The target is the flagellar biosynthesis regulatory protein FlaF from Hyphomicrobiales.

Target sequence: MRSAAQAYKNVSRQTSSPRELEASLLLQAAARLQAVQENWDSDNGARAKLDDALLYNRKLWSVFVGDMADASHPMPRELRQNFLNIGLFVMNHTVTVMSNPQPERLGSLININREIAAGLLGRA

Starting nanobody, numbered sequentially along the chain: EVKLVESGGGLVQPGGSLRLSCAASGSISRFLYVGWYRQTPGKQRDLVADIDIFDSTYYGDSVKGRFTISRDNTKNTVYLQMNSLKPEDTAVYYCYGSSLMGREYWGQGTQVTVSS

Structure prediction before any mutation:
């Protein structure tokens, strides 16, 4: 059975816009976190899957933060600052969840990724 | 600022193999996608293969099963192993990297010619 993360991977790579590809990565990360949240008590090795999903999402956000910290990036400064602020929250919250795992603590990370993906796709 | 430099192109007979390398002046782990496009004269660049930040790969239909993309983050290098080469693979191959909001980085290109 194909996971939700892999379903987003199946978007046509050659015809997708850059924004669609970027949104796909965010949605794949959110889907990994949601799968951990939904299977919290029923999955042997759930802690390892949680850590993997959190680090997967953190890696994506570290790239976003690096791009947005570059003052030569063509994005308006206000939008770059918003990404940096969100990235700081994601980094700090990831540590919090890894230190004290609870399924409801994943919700903010999942929602952030979905909201940013929607913004990239123009679904204000 | 990241610069991409390709190498490994050349002349090869049909059925032969080549391995392209793309060396980055900065960290390639910062790209959301990195890979290869190719272009024949008078045509747009076509995506040959790429690998995303999570190591998931994509291959164009004409190269599936013959080409393999890989990367080595410690060497800041992306590779394209091209096997079973055909004359229609003749093109300039460009290394490509992308990051958030469609920011793109391109190499200078390396010529691959498949001819008897």
């Amino acid at each position: 059975m194909r996971s939700a993360a892999q379903a987003y991977k199946n978007v046509s790579r050659q015809t997708s816009s850059p924004r669609e590809l970027e949104a796909s990565l965010l949605l794949q990360a959110a889907a990994r976190l949601q799968a951990v949240q939904e299977n919290w008590d029923s999955d042997n090795g759930a802690r390892a899957k949680l850590d993997d999903a959190l680090l997967y999402n953190r890696k994506l956000w570290s790239v976003f933060v690096g791009d947005m910290a570059d003052a030569s990036h063509p994005m308006p400064r206000e939008l770059r600052q918003n990404f940096l602020n969100i990235g700081l929250f994601v980094m700090n919250h990831t540590v919090t969840v890894m230190s004290n795992p609870q399924p409801e603590r994943l919700g903010s990370l999942i929602n952030i990724n979905r909201e940013i993906a929607a913004g990239l796709l123009g679904r204000a | 600022e990241v610069k991409l430099v390709e190498s490994g192109g050349g002349l090869v007979q049909p059925g032969g193999s080549l391995r392209l390398s793309c060396a980055a002046s900065g960290s390639i782990s910062r790209f959301l996608y990195v890979g290869w496009y190719r272009q024949t004269p008078g045509k747009q660049r076509d995506l040959v293969a790429d690998i995303d930040i999570f190591d998931s790969t994509y291959y164009g239909d004409s190269v599936k099963g013959r080409f393999t993309i890989s990367r080595d983050n410690t060497k800041n290098t992306v590779y394209l192993q091209m096997n079973s080469l055909k004359p229609e693979d003749t093109a300039v191959y460009y290394c490509y990297g992308s990051s958030l909001m469609g920011r793109e980085y391109w190499g200078q290109g390396t010529q691959v010619t498949v001819s008897s």

Every structure and binding outcome described here was computed, and none was measured.

Round 1 changed the binder's leucine 100 to lysine and methionine 101 to arginine, both in CDR3. The result was a far poorer predicted binder than the starting design, which remained the parent. Leu100 had rested against the target's Phe64, Met68 and Phe83, and Met101 against its Arg19, Met75 and Leu120. The variant could not be placed reliably. Putting charges into such oily surroundings is probably costly, though the two effects cannot be separated.

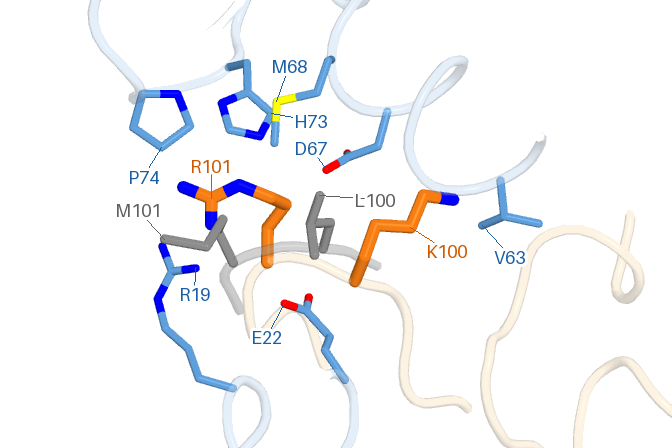
Leucine 100 to lysine and methionine 101 to arginine near the target's Arg19, Glu22 and Met68, with old side chains gray, new ones orange and target residues blue. Only one of the repeated predictions is pictured each time, with dashes for its possible hydrogen bonds; only those that persist from model to model count as bonds in the text.

In round 2, isoleucine 53 in CDR2 went to leucine. Predicted binding was about the same, and the parent was kept. The leucine still touched the target's Lys59 and Val63, traded Leu25 for Leu60, and lacked the backbone hydrogen bond to Lys59. Either hydrophobic shape seems to suit this spot.

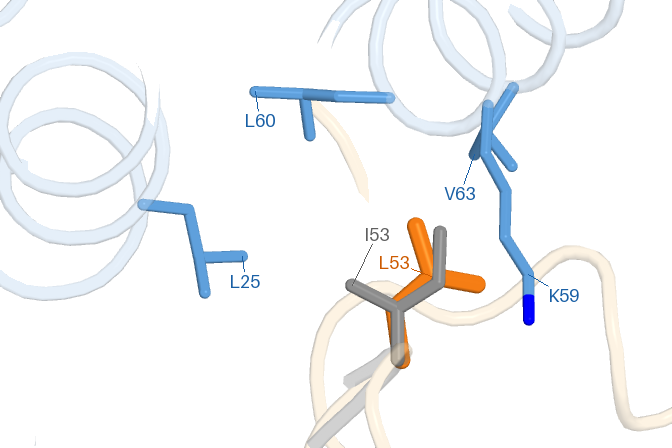
Isoleucine 53 to leucine, with the target's Leu25, Lys59, Leu60 and Val63.

Round 3 took the neighboring phenylalanine 54 to valine, making a much poorer predicted binder that was discarded. The ring had lain against the target's Leu25, Tyr56, Lys59 and Leu60, and without it no dependable pose emerged. Valine is hydrophobic too, but probably too short to cover that surface.

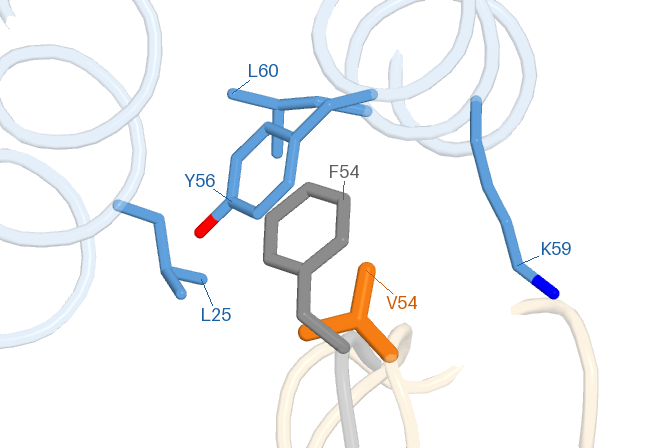
Phenylalanine 54 to valine, with the target's Leu25, Tyr56, Lys59 and Leu60.

Round 4 paired phenylalanine 54 to leucine with tyrosine 58 to arginine, also in CDR2. This was a far poorer predicted binder, and the parent stood. Tyr58 had leaned on the target's Arg13 and hydrogen-bonded to its Gln14. With the variant's position uncertain, the cause can only be inferred: leucine lacks a flat ring, and the new arginine might repel the target's Arg13.

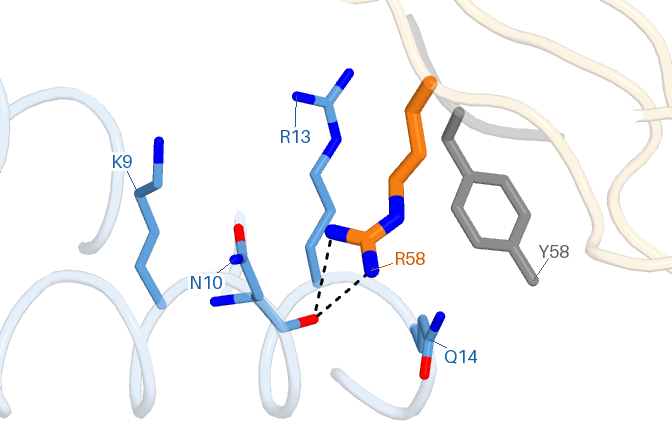
Tyrosine 58 to arginine, with the target's Lys9, Asn10, Arg13 and Gln14.

Round 5 changed methionine 101 to tyrosine and produced a better predicted binder, which became the parent. The tyrosine kept the backbone hydrogen bond to the target's Glu22 and the contacts with Arg19 and Met75. It gave up Leu120, but reached Pro76 and Leu79 and added a hydrogen bond to Arg19. A broad ring appears to fill this site better than a flexible chain, enough to offset a lost hydrogen bond between the binder's Ser99 and the target's Asp67.

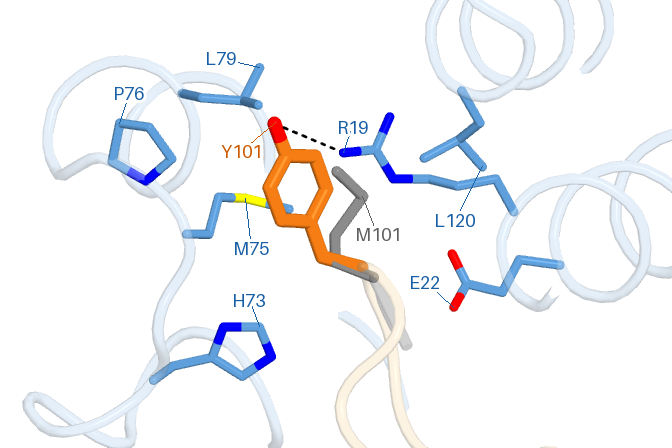
Methionine 101 to tyrosine, with the target's Arg19, Glu22, Met75, Pro76 and Leu79.

Round 6 combined leucine 100 to glutamine with glutamate 104 to aspartate, both in CDR3. The variant was dropped as a much poorer predicted binder. Leu100 had been nestled among the target's Phe64, Met68, Met75 and Phe83, whereas Glu104 only grazed its Pro18. No trustworthy pose was found. A polar amide in that hydrophobic cluster is a plausible cause, but the aspartate may have contributed.

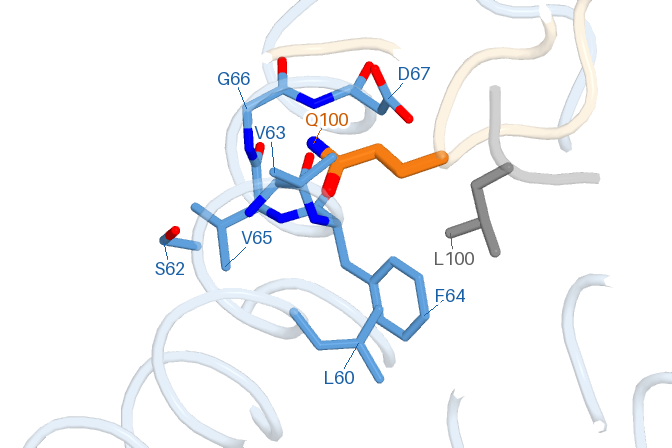
Leucine 100 to glutamine, laid onto the parent's pose, near the target's Val63, Phe64 and Asp67.

In round 7, aspartate 50 in CDR2 became alanine. That made a poorer predicted binder, so the parent stayed. The aspartate had formed a salt bridge with the target's Arg13, while the alanine merely brushed Leu21. The nanobody shifted, gaining contacts with the target's Ser16 and Pro18 but losing others with Arg13 and Gln14. The charge pair probably helps hold this side of the interface in place.

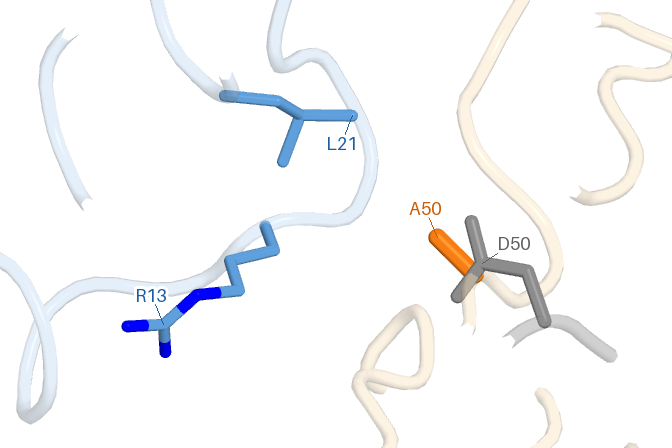
Aspartate 50 to alanine, with the target's Arg13 and Leu21.

Round 8 changed tyrosine 33 to phenylalanine in CDR1 and serine 99 to lysine in CDR3. A better predicted binder resulted, and both substitutions entered the parent. Phe33 stayed against the target's Leu21 and Leu25 but no longer met Arg13. Lys99, like the serine, made only glancing contact, although its charge may suit the target's nearby Glu22 and Asp67. Elsewhere, the binder's Arg103 replaced its Arg30 as the salt-bridge partner of the target's Asp67, and Leu100 reached the target's Leu120 while losing its backbone hydrogen bonds. Neither substitution can be credited alone.

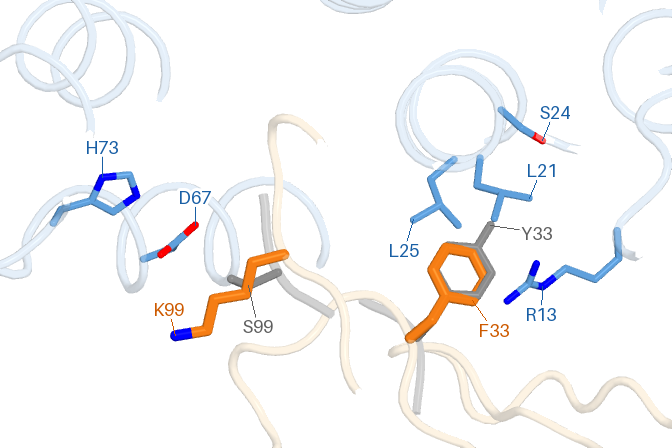
Tyrosine 33 to phenylalanine and serine 99 to lysine, with the target's Leu21, Leu25, Asp67 and His73.

Round 9 took arginine 30 to glutamine and phenylalanine 33 back to tyrosine, both in CDR1. The variant was a comparable predicted binder and was not adopted. Arg30 had touched the target's Gly66, and the glutamine just skimmed Val63. Tyr33 kept the contacts with both target leucines and added a hydrogen bond to the backbone of Leu21. Unless opposing effects cancelled, neither the arginine nor the hydroxyl mattered much.

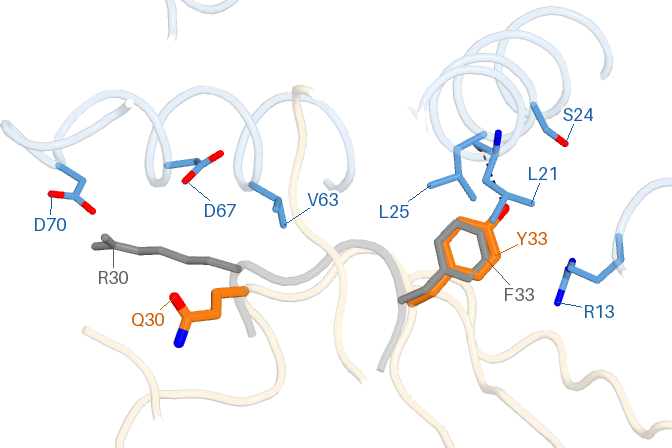
Arginine 30 to glutamine and phenylalanine 33 to tyrosine, with the target's Leu21, Leu25 and Val63.

Round 10 brought phenylalanine 54 to histidine together with tyrosine 101 to tryptophan. The pair gave a better predicted binder and was carried forward. His54 left the target's Leu25 and Leu60 but stayed against Tyr56 and Lys59, hydrogen-bonding to both the side chain and backbone of Tyr56. Trp101 exchanged the target's Met68 and Phe83 for Pro74 and Pro76, retaining Arg19, Met75, Leu79 and Leu120. The binder's Glu104 also settled against the target's Pro18. The gain could come from the polar ring at 54, the larger ring at 101, or both.

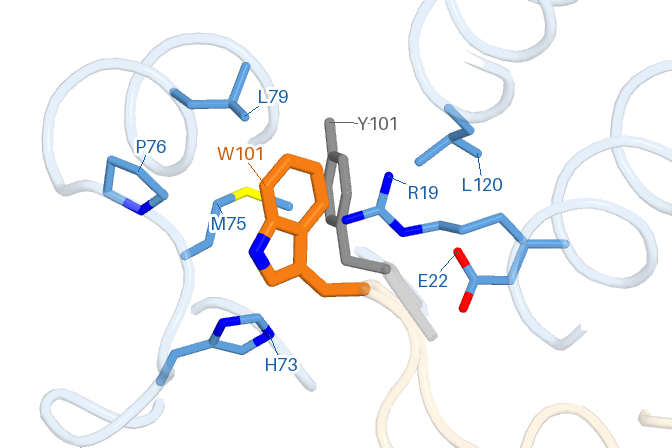
Tyrosine 101 to tryptophan, with the target's Arg19, Met75, Pro76, Leu79 and Leu120.

Round 11 changed glutamate 104 to aspartate on its own. It was a poorer predicted binder and was set aside. The aspartate had the same charge but made no lasting contact with the target, suggesting that glutamate's extra carbon is needed to reach the target's Pro18.

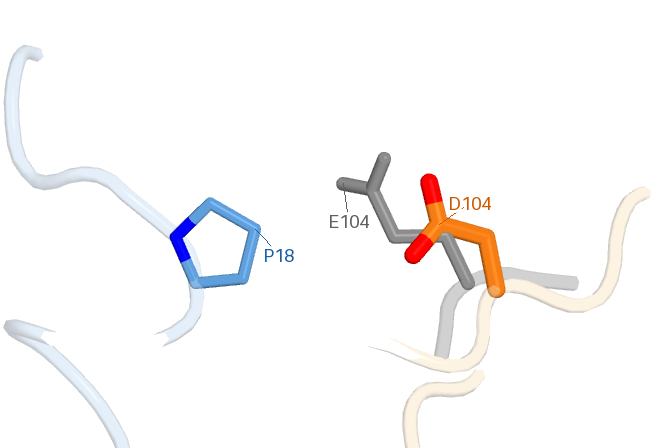
Glutamate 104 to aspartate, with the target's Pro18.

Tyrosine 58 went to tryptophan in round 12, giving neither a better nor a poorer predicted binder, so the parent was retained. The larger ring still lay against the target's Arg13 but lost Gln14. Aromatic faces pair well with arginine, and the extra bulk apparently added nothing.

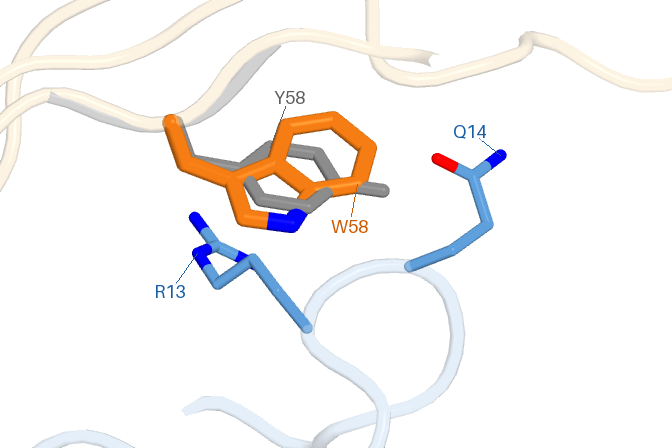
Tyrosine 58 to tryptophan, with the target's Arg13 and Gln14.

Round 13 tried histidine 54 to valine with leucine 100 to lysine. The combination was rejected as a far poorer predicted binder. Valine cannot make the histidine's hydrogen bonds to the target's Tyr56, and lysine brings a charge to where leucine had met the target's Phe64, Met68, Phe83 and Leu120. No convincing complex was modelled. Valine alone had been very damaging in round 3, so the lysine's share is unknown.

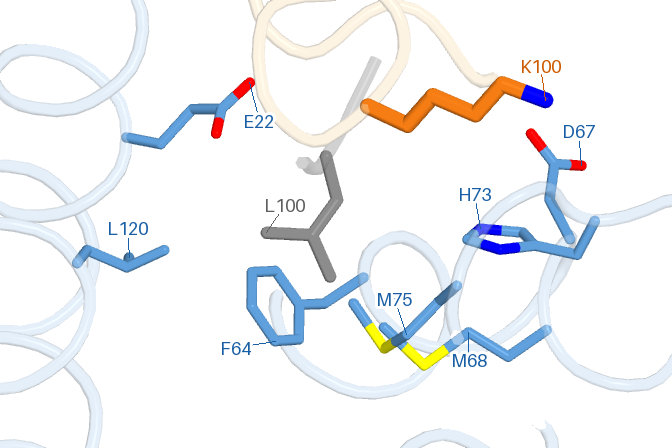
Leucine 100 to lysine, with the target's Glu22, Phe64, Met68 and Leu120.

In round 14, phenylalanine 33 became tryptophan. The variant was about as good a predicted binder as the parent, which stayed. Tryptophan added the target's Arg13 and Glu22 to the contacts with Leu21 and Leu25, but the binder's Asp52 and Glu104 lost their hold on Leu25 and Pro18, respectively. Position 33 seems to accept any of the three rings tried.

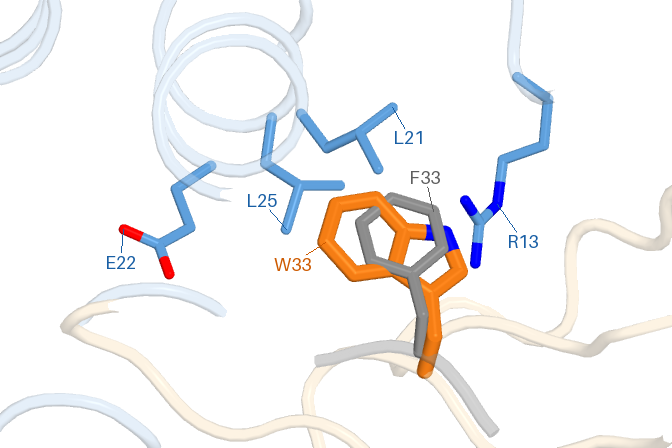
Phenylalanine 33 to tryptophan, with the target's Arg13, Leu21, Glu22 and Leu25.

Round 15 changed aspartate 50 to glutamate and tryptophan 101 to aspartate. Out came a much poorer predicted binder, which went no further. It had no well-defined pose. Aspartate at 101 replaces a wide hydrophobic face with a small negative group near the target's Glu22, a likely mismatch. The longer acid at 50 may also have disturbed the salt bridge to the target's Arg13.

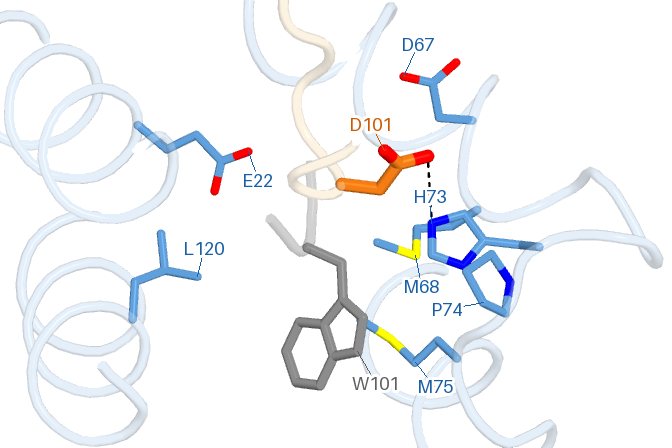
Tryptophan 101 to aspartate, with the target's Glu22, Pro74, Met75 and Leu120.

Round 16 made two CDR2 substitutions, aspartate 52 to methionine and tyrosine 58 to isoleucine. Together they made a far poorer predicted binder, leaving the parent in place. Met52 touched the target's Leu25 as the aspartate had, Ile58 kept Arg13 but lost Gln14, and the binder's Trp101 slipped off the target's Pro76. Losing the ring at 58 may matter, but these modest contact changes do not explain so large a drop.

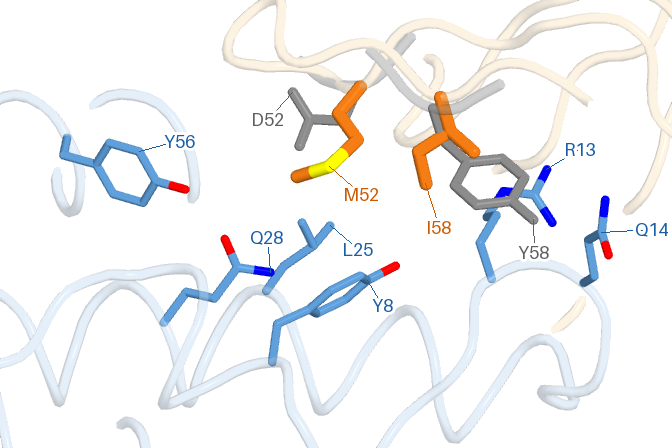
Aspartate 52 to methionine and tyrosine 58 to isoleucine, with the target's Arg13, Gln14 and Leu25.

Round 17 took tryptophan 101 to isoleucine and glutamate 104 to tryptophan. This variant was a much poorer predicted binder and was not kept. Ile101 preserved the backbone hydrogen bond to the target's Glu22, but otherwise touched only Met75. Trp104 met the target's Pro18 and Leu21. The emptied site around 101 is the likelier cause, though the substitutions were not tested separately.

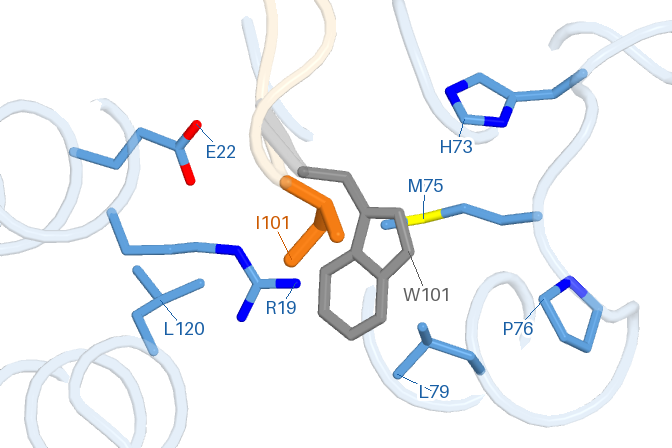
Tryptophan 101 to isoleucine, with the target's Arg19, Met75, Pro76, Leu79 and Leu120.

Round 18 changed serine 56 to alanine and tyrosine 58 to phenylalanine in CDR2. It yielded a similar predicted binder, and the parent carried on. Neither residue at 56 engaged the target consistently, and Phe58 lay against the target's Arg13 and Gln14 just as the tyrosine had. The hydroxyl at 58 therefore looks dispensable.

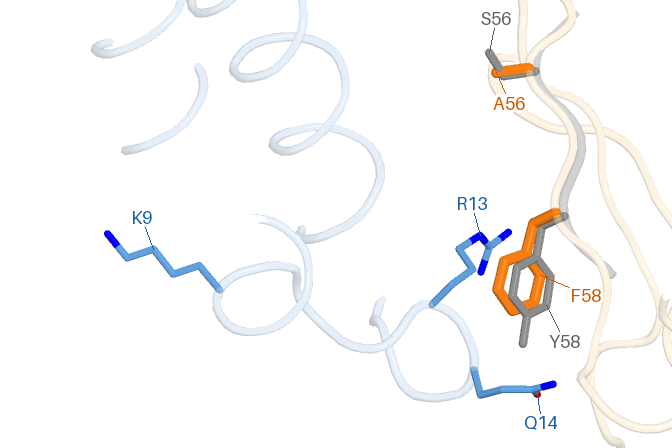
Serine 56 to alanine and tyrosine 58 to phenylalanine, with the target's Lys9, Arg13 and Gln14.

Round 19 combined histidine 54 to threonine with leucine 100 to arginine. The outcome was a far poorer predicted binder, and the parent was unchanged. Thr54 still touched the target's Tyr56 but lost the hydrogen bonds and the contact with Lys59. Arg100 formed a salt bridge with the target's Glu22, yet no longer reached Phe83 or Leu120, and the binder's Gly102 lost its backbone hydrogen bond to Glu22. The new charge pair apparently could not make up for the combined losses.

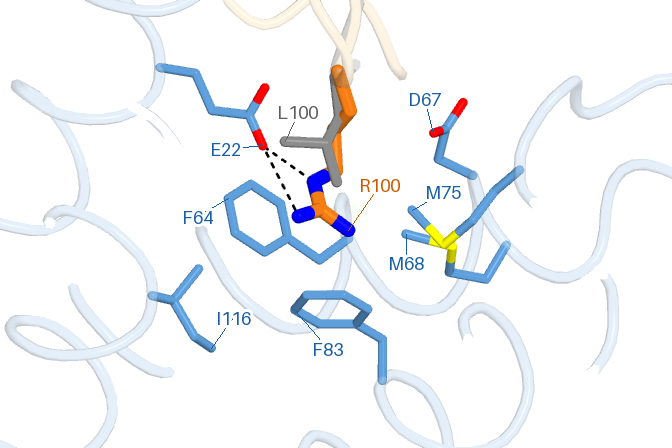
Leucine 100 to arginine, with the target's Glu22, Phe64, Asp67, Met68 and Phe83.

The best design was the one from round 10, a far better predicted binder than the start, with a confidently modelled interface. It carried four substitutions: tyrosine 33 to phenylalanine, phenylalanine 54 to histidine, serine 99 to lysine and methionine 101 to tryptophan.

Final sequence: EVKLVESGGGLVQPGGSLRLSCAASGSISRFLFVGWYRQTPGKQRDLVADIDIHDSTYYGDSVKGRFTISRDNTKNTVYLQMNSLKPEDTAVYYCYGSKLWGREYWGQGTQVTVSS

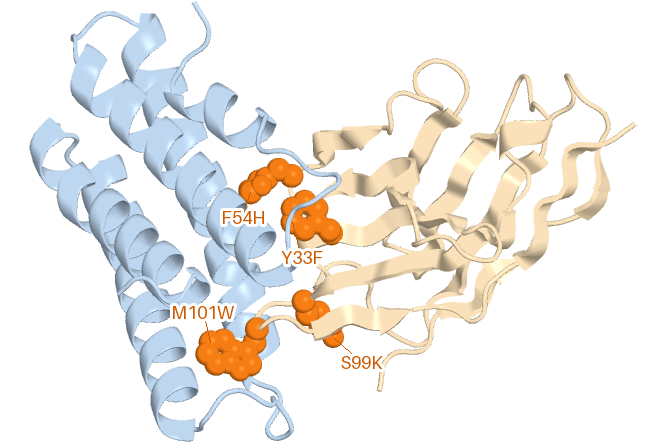
The final complex, with the target pale blue, the binder pale orange and side chains that differ from the start as orange spheres.

Against FlaF, the predictions favor a hydrophobic CDR3 tip. That means leucine at binder position 100, against the target's Phe64, Met68, Phe83 and Leu120, and a large aromatic at 101, spanning the target's Arg19, Met75, Pro76 and Leu79. The backbone at 101 and 102 hydrogen-bonds to the target's Glu22. They also favor a ring at 54, histidine or phenylalanine, beside the target's Tyr56 and Lys59.

Around that core, the models prefer aspartate at 50 to pair with the target's Arg13, and glutamate at 104 to reach its Pro18. The binder's Arg103 pairs with the target's Asp67, though it was never varied. There is more freedom at 33 and 58, where phenylalanine, tyrosine and tryptophan all served, and at 53, where leucine matched isoleucine.

The predictions argue against a small or non-aromatic side chain at 54, removing the acid at 50, and shortening the one at 104. They also disfavor polar or charged replacements at 100, charged or short branched ones at 101, and loss of the ring at 58, although those warnings rest on paired substitutions.